# Side-chain replacements in a minibinder against HypA

The target was the hydrogenase maturation nickel metallochaperone HypA, from Pseudomonadota.

Target sequence: MHEQHLMQDVMRQIESVASREQAGEILRVRVWLGALSHFSAASFTEHFRRLAAGSCMQNASLELTKSEDIHHPDAQGVIIESIDVSPPVAGREDTKMTCSRSREC

Starting binder sequence: LILYIYLDGNLVSELRLRRDGGHVRVIEEEAFESRRVSRRRMRILRRVVAEVKRARPPSADAFRRAIQARYAAANGSSRGLSIVRRPEPPQ

Predicted starting complex, target first:
């Protein structure tokens, strides 16, 4: 179904961000739900929790906004607005080697 | 606190924010060019960042929200814009 494809795309985008930022954990994801996306806040949450199990997203908070504008150009989709990632703190988490790309001082 | 701004999956800005009394200010900004990002959307984002810096938002989250809202208003959609928020590690 289209719902499964949208959810898979969301999960891929979040995983890509986590990899680039070398984040051990995603703390919060803010998602905008199009009016015609076939997601309610409840249904999106249920699908997200199921697919996030065992991943860096498993404990992430969700902030969802459901649009009512059926004429919005993105009404049939979902948009990831922002992602909050954890700092690597004194946890026992298996952190990947720190990969700070050199920045010019 | 660092904000990483992505357009269409490409990193385009890195902003280091610091609290300064009742607002946040940008203490360091790096801008990245990418041929994979529309020149028009890049221009909109750069303008929006400048506007939000001048508005002196009261927090980093207000800063992020202001960027997203102004970009969506100017571009017609927030599609493609993602902001990653990362606290700095303790020193």
């Amino acid at each position: 179904m289209h719902e499964q494809h949208l959810m898979q795309d969301v999960m891929r985008q979040i995983e890509s961000v986590a990899s680039r930022e070398q984040a051990g954990e995603i703390l919060r994801v803010r998602v905008w739900l199009g009016a015609l996306s076939h997601f309610s806040a409840a249904s999106f949450t249920e699908h997200f929790r199921r697919l996030a199990a065992g991943s860096c997203m498993q404990n992430a908070s969700l902030e969802l906004t459901k649009s009512e504008d059926i004429h919005h150009p993105d009404a049939q989709g979902v948009i990831i607005e922002s992602i909050d990632v954890s700092p690597p703190v004194a946890g026992r988490e298996d952190t990947k080697m720190t990969c700070s790309r050199s920045r010019e001082c | 606190l660092i904000l990483y701004i992505y357009l269409d999956g490409n990193l385009v800005s890195e902003l280091r924010l610091r609290r300064d009394g009742g607002h946040v200010r940008v203490i360091e900004e790096e801008a990245f060019e990418s041929r994979r990002v529309s020149r028009r959307r890049m221009r909109i984002l750069r303008r929006v960042v400048a506007e939000v810096k001048r508005a002196r938002p009261p927090s980093a989250d207000a800063f992020r929200r202001a960027i997203q809202a102004r970009y969506a208003a100017a571009n017609g959609s927030s599609r493609g814009l993602s902001i990653v928020r990362r606290p700095e590690p303790p020193q």

All structures and effects on binding described here were predicted by computer, and none was measured.

## Arginine in place of Glu30

The first mutant put arginine in place of Glu30, on the binder's third strand, and predicted binding was essentially unchanged. Neither the starting design nor the mutant could be placed reliably on HypA, so there were no trustworthy contacts by which to interpret the charge reversal. The starting design was kept.

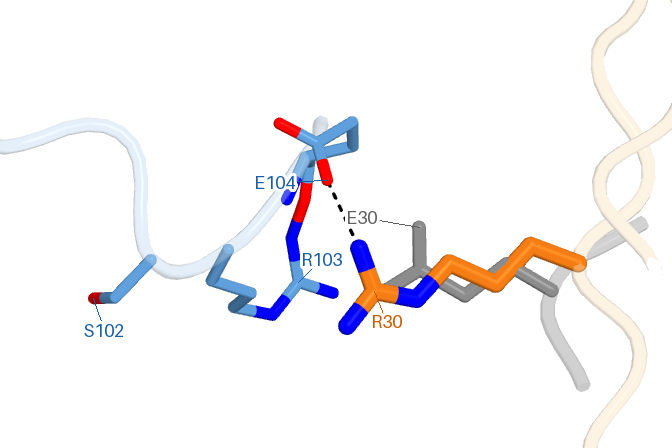
Arginine (orange) in place of binder Glu30 (gray), with target Ser102, Arg103 and Glu104 in blue. Here and below, any dashes link polar atoms that lie close in one sampled model; a bond that most other predictions lack is treated as absent in the text.

## Threonine in place of Arg64 and Ile83

Threonine in place of both Arg64, on the binder's second helix, and Ile83, on its fourth strand, made little difference to predicted binding. Both side chains became smaller, but the binder's position stayed uncertain, and neither replacement was retained.

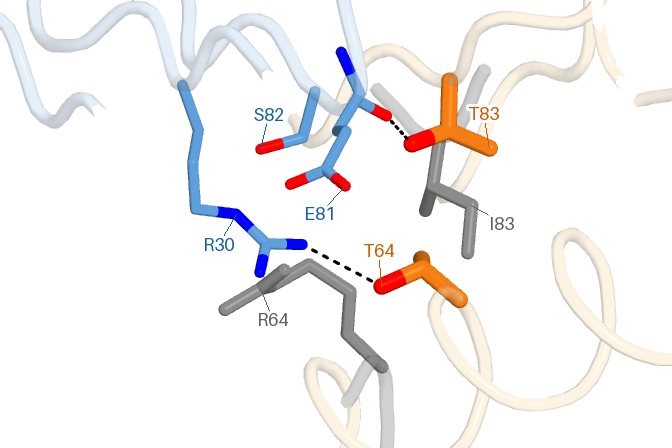
Threonines in place of binder Arg64 and Ile83, with target Arg30, Glu81 and Ser82.

## Asparagine in place of Arg79, leucine in place of Ile83

With asparagine in place of Arg79 and leucine in place of Ile83, the binder was predicted to bind worse than the starting design. One replacement removed a charge from a loop and the other reshaped a hydrophobic side chain. Without a dependable model of the complex, the loss could not be traced to either, and both were dropped.

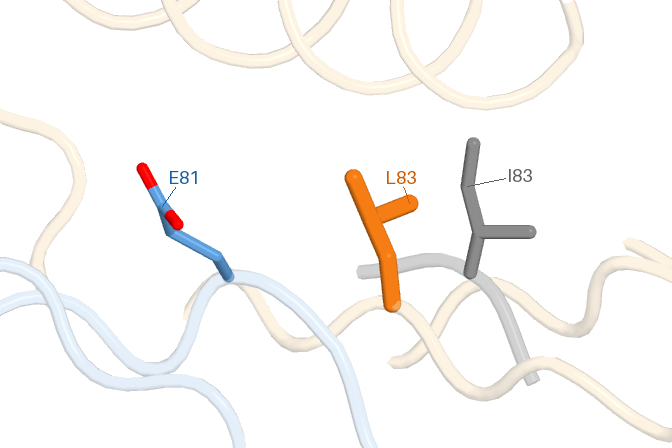
Leucine in place of binder Ile83, with target Glu81.

## Methionine in place of Ile83

Methionine in place of the binder's Ile83 left predicted binding about where it had been. This more flexible hydrophobic side chain brought no well-defined complex either, so isoleucine stayed.

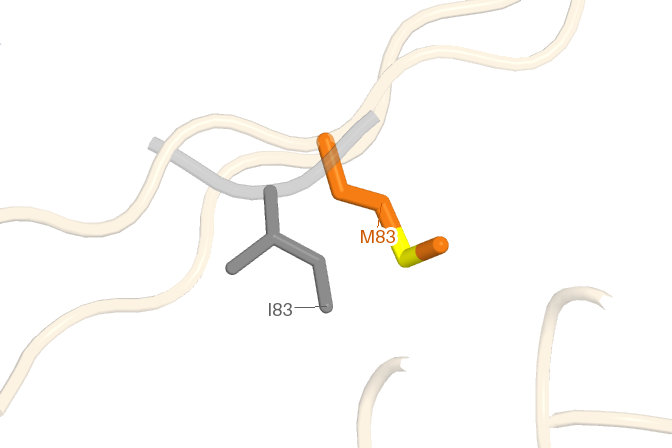
Methionine in place of binder Ile83, with no target residue near enough to draw.

## Tyrosine in place of Leu81

Tyrosine in place of Leu81, also on the binder's fourth strand, weakened predicted binding. The arrangement of the two proteins was too uncertain for contacts to explain why. The starting sequence remained the best design so far.

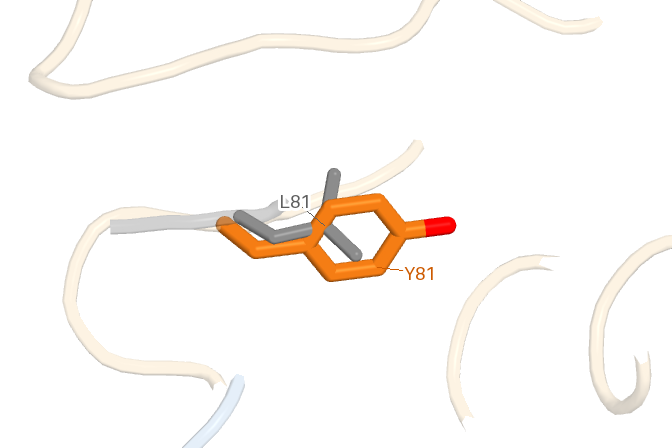
Tyrosine in place of binder Leu81, with the old binder overlaid on the new pose and no target residue within drawing range.

## Isoleucine in place of Ser82

Isoleucine in place of Ser82, the next residue along that binder strand, made predicted binding far stronger. For the first time the binder had a credible position on HypA, with the new side chain resting against target Ile80 and Ile83.

Serine is small and polar, whereas isoleucine offers a branched hydrocarbon surface and favors strand geometry. It probably anchored the binder by covering the two hydrophobic target residues, and may have steadied its own strand as well. This mutant became the best design so far.

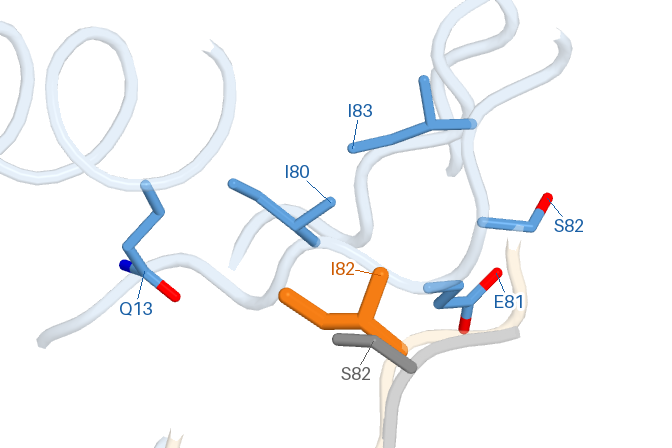
Isoleucine in place of binder Ser82, with target Gln13, Ile80, Glu81, Ser82 and Ile83.

## Asparagine in place of Gln68, methionine in place of Arg85

The next mutant added asparagine in place of Gln68 and methionine in place of Arg85, and it was predicted to bind better. On the binder's second helix, Gln68 had leaned on target Glu81 and hydrogen-bonded to its backbone; the shorter asparagine hardly reached it. On the fourth strand, binder Arg85 had formed a salt bridge with target Asp84 while lying close to the positively charged target Arg30. Methionine lost both interactions but kept the backbone hydrogen bonds to target Ile83 and Val85.

Elsewhere, binder Arg64 gained contact with target Ser82, and binder Pro89 with target Pro88. Relief of charge repulsion may have outweighed the lost bonds, although neither replacement was tested alone. Both were carried forward.

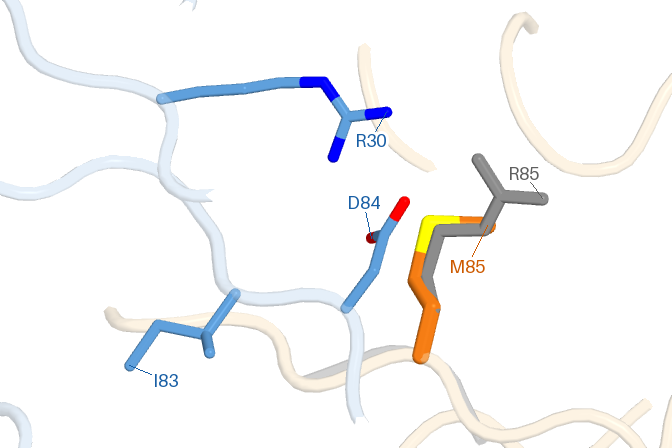
Methionine in place of binder Arg85, with target Arg30, Ile83 and Asp84.

## Arginine in place of Glu14

Arginine in place of Glu14, on the binder's second strand, had no appreciable effect on predicted binding. Neither side chain consistently touched HypA, which probably explained the tolerance of a reversed charge. The replacement was set aside.

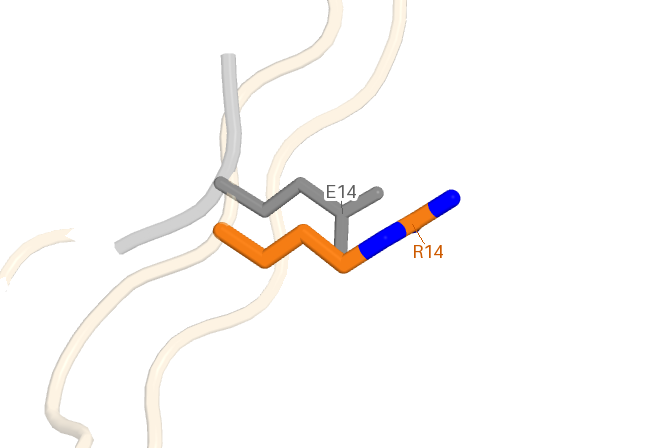
Arginine in place of binder Glu14, with no target residue close enough to show.

## Arginine in place of Lys53

A mutant with arginine in place of Lys53, on the binder's first helix, was predicted to bind about as well as the best design so far. The exchange preserved a positive charge at a position with no lasting target contact before or after. Lysine was kept.

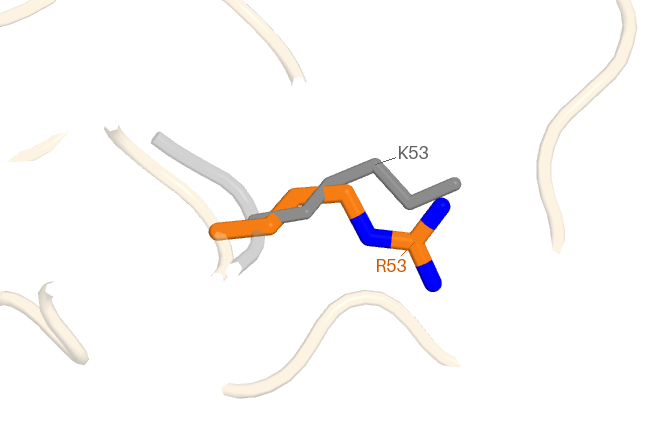
Arginine in place of binder Lys53, with no target residue near enough to appear.

## Tyrosine in place of Arg64

Tyrosine in place of the binder's Arg64 gave weaker predicted binding. The arginine had rested against target Arg30 and Ser82, despite sharing a charge with the former. Tyrosine touched both, removed that repulsion, and added packing and a hydrogen bond with target Glu81.

Those local contacts did not explain the decline, but others changed too. Binder Asp61 gained a salt bridge with target Arg28, while binder Arg65 came near target Arg30 and binder Gly9 lost its backbone hydrogen bond to target Arg20. The new repulsion and lost bond may have outweighed the gains. Arginine stayed.

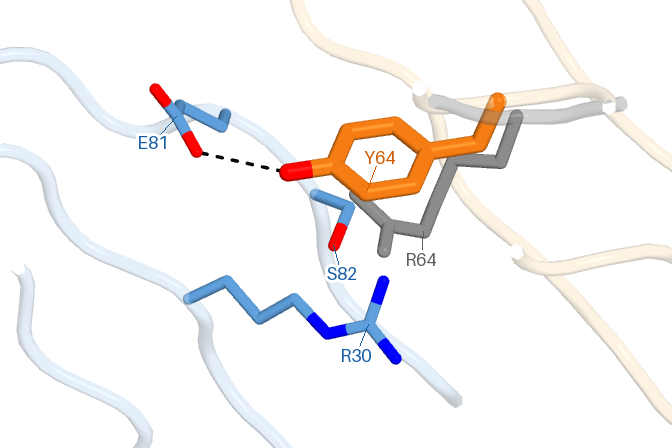
Tyrosine in place of binder Arg64, with target Arg30, Glu81 and Ser82.

## Histidine in place of Ser77

With histidine in place of Ser77, in a binder loop, predicted binding was much weaker. Serine had hydrogen-bonded to target Asp74, which histidine only grazed. Binder Arg64 also lost its packing against target Arg30, as did binder Arg79 against target Ile79. The ring probably could not fit where the small hydroxyl had made its bond, disturbing the surrounding interface. The mutant was discarded.

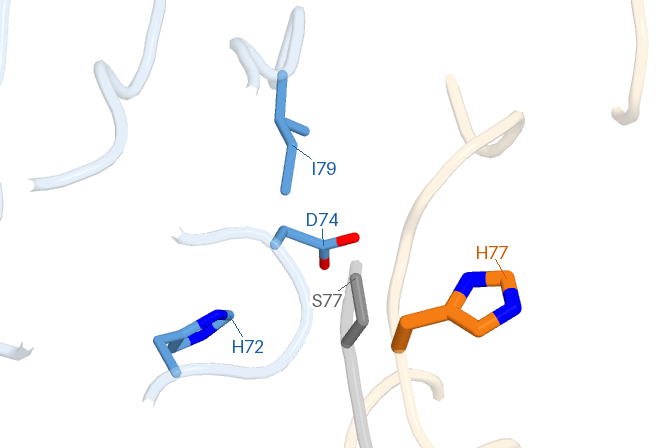
Histidine in place of binder Ser77, with target His72, Asp74 and Ile79.

## Tyrosine in place of Val84

The mutant carrying tyrosine in place of Val84, on the binder's fourth strand, was predicted to bind far worse. Valine had sat against target Val85, whereas tyrosine met target Val17 and Ile83 instead. Although these new partners were hydrophobic, the large ring may have been a poor fit beside the closely paired strands. Valine was retained.

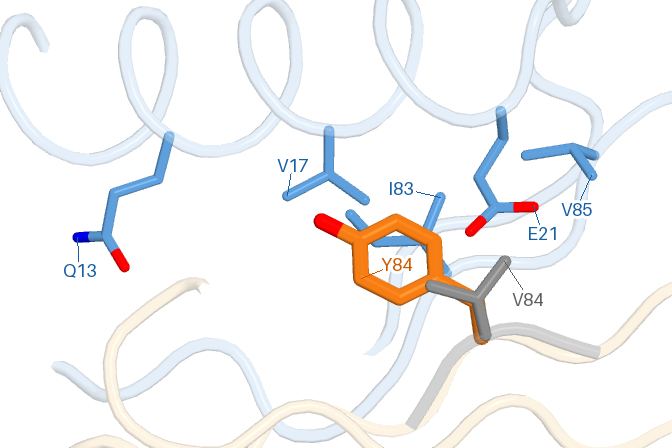
Tyrosine in place of binder Val84, with target Gln13, Val17, Glu21, Ile83 and Val85.

## Arginine in place of Glu14 and Glu30

Arginine in place of both Glu14 and Glu30 of the binder left predicted binding much the same. Neither position engaged the target steadily with either side chain. Even a sizeable shift in net charge seemed to matter little at these sites, and the pair was not adopted.

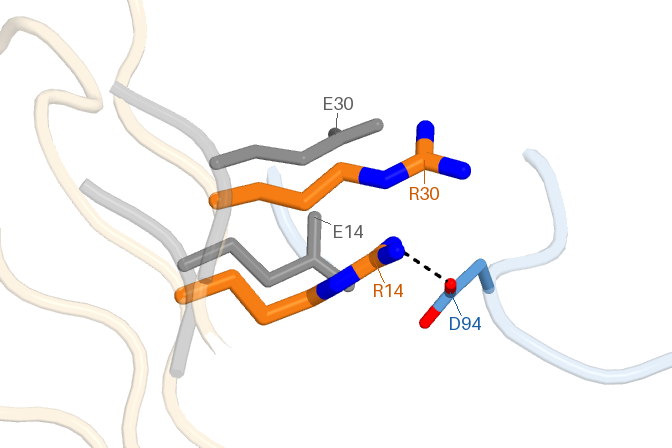
Arginines in place of binder Glu14 and Glu30, with target Asp94.

## Tyrosine in place of Arg86

Tyrosine in place of Arg86, on the binder's fourth strand, sharply weakened predicted binding. Both side chains hydrogen-bonded to the backbone of target Glu21 and touched target Val85. Tyrosine, however, lay against target Pro87 instead of Pro88, and binder Pro89 also lost contact with target Pro88.

These shifts seemed modest for so large an effect. Removing a positive charge near the acidic target Glu21 may have contributed. The best design so far kept its arginine.

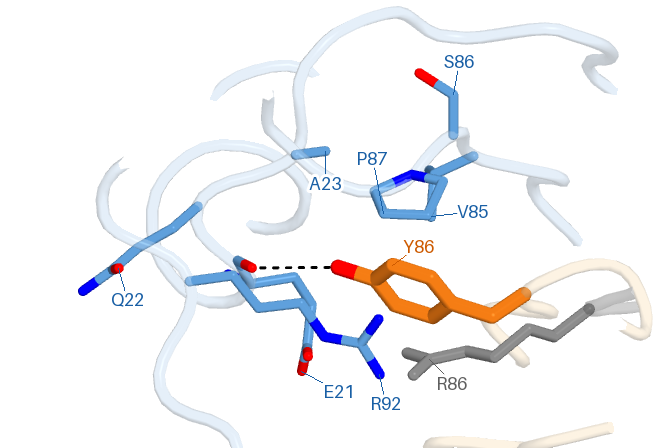
Tyrosine in place of binder Arg86, with target residues including Glu21, Val85 and Pro87.

## Leucine in place of Asp61, methionine in place of Ile82

Combining leucine in place of Asp61 with methionine in place of Ile82 produced a binder predicted to bind much worse. Binder Asp61, on the second helix, had formed a salt bridge with target Arg30, which the uncharged leucine merely brushed. Methionine kept the contacts with target Ile80 and Ile83 and extended to target Gln13 and Val17.

Packing was also lost between binder Tyr6, Arg64 and Arg79 and target Glu21, Arg30 and Ile79, respectively. The missing salt bridge, a poorer fit of the longer methionine, or both could have been responsible. Neither replacement went forward.

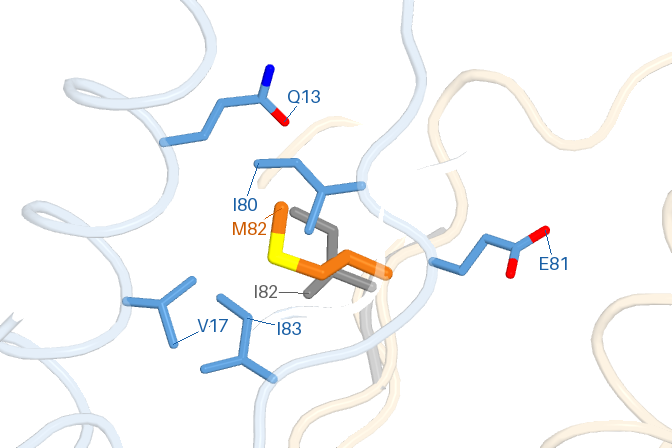
Methionine in place of binder Ile82, with target Gln13, Val17, Ile80, Glu81 and Ile83.

## Lysine in place of Pro89

Lysine in place of Pro89, in the loop near the binder's end, scarcely altered predicted binding. Proline had touched target Pro88, while lysine found no regular partner, suggesting that this peripheral contact contributed little. The replacement was not kept.

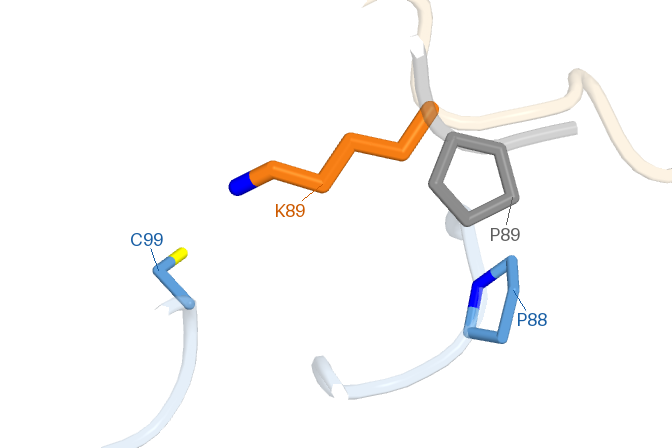
Lysine in place of binder Pro89, with target Pro88 and Cys99.

## Arginine in place of Tyr4

Arginine in place of Tyr4, on the binder's first strand, strengthened predicted binding. Tyrosine had lain against target Glu21; arginine preserved that contact and added a salt bridge. Its long chain and positive tip probably suited the glutamate better than a neutral ring had. Binder Val84 also gained contact with target Glu21, while binder Pro89 let go of target Pro88. This replacement was kept.

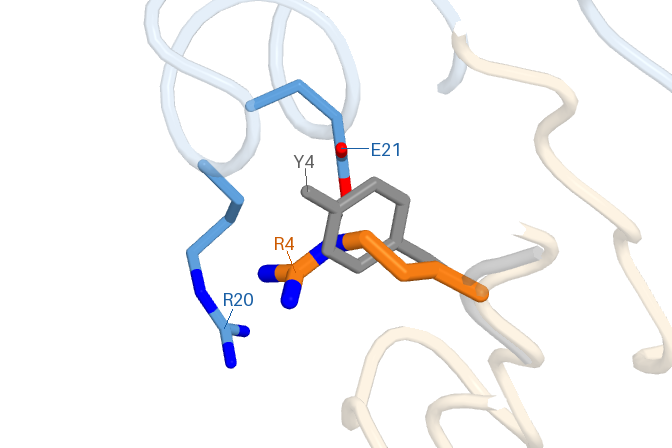
Arginine in place of binder Tyr4, with target Arg20 and Glu21.

## The final design

The best design overall carried arginine in place of Tyr4, asparagine in place of Gln68, isoleucine in place of Ser82 and methionine in place of Arg85. It was predicted to bind far better than the starting design, and its interface was modelled with confidence.

Final binder sequence: LILRIYLDGNLVSELRLRRDGGHVRVIEEEAFESRRVSRRRMRILRRVVAEVKRARPPSADAFRRAINARYAAANGSSRGLIIVMRPEPPQ

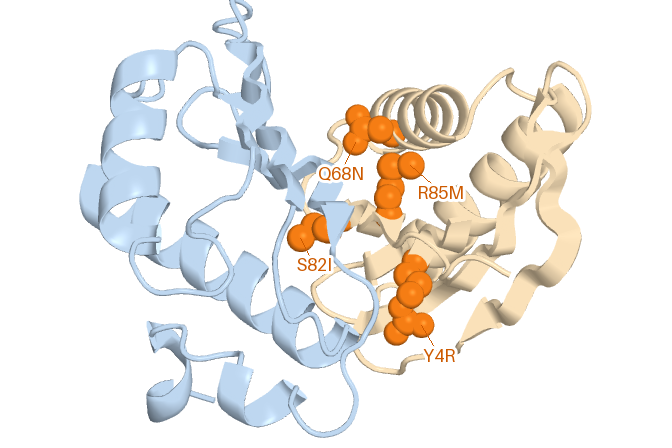
The whole final complex, with the target in pale blue, the binder in pale orange and the side chains that differ from the start as orange spheres.

## What HypA wants from a binder

The predictions favored a binder strand paired with a target strand, with binder Ile83 and Met85 supplying backbone hydrogen bonds to target Glu81, Ile83 and Val85. Compact, branched hydrophobic side chains suited this region: above all binder Ile82, against target Ile80 and Ile83, and also binder Val84, against target Val85.

Around that core, the predictions favored complementary polar groups. Binder Arg4 and Arg86 formed salt bridges with target Glu21, and binder Asp61 with target Arg30. Target Asp74 accepted a hydrogen bond from the small binder Ser77 and paired with binder Arg79, while binder Tyr6 and Gly9 engaged the target helix around Arg20. Asparagine at binder position 68 and an uncharged methionine at 85 were supported only as a pair.

The replacements to avoid, according to these predictions, were tyrosine at binder positions 64, 84 and 86, histidine at 77, and leucine at 61 combined with methionine at 82. Several of these made new contacts yet weakened predicted binding, so a replacement is best judged by what happens across the whole interface.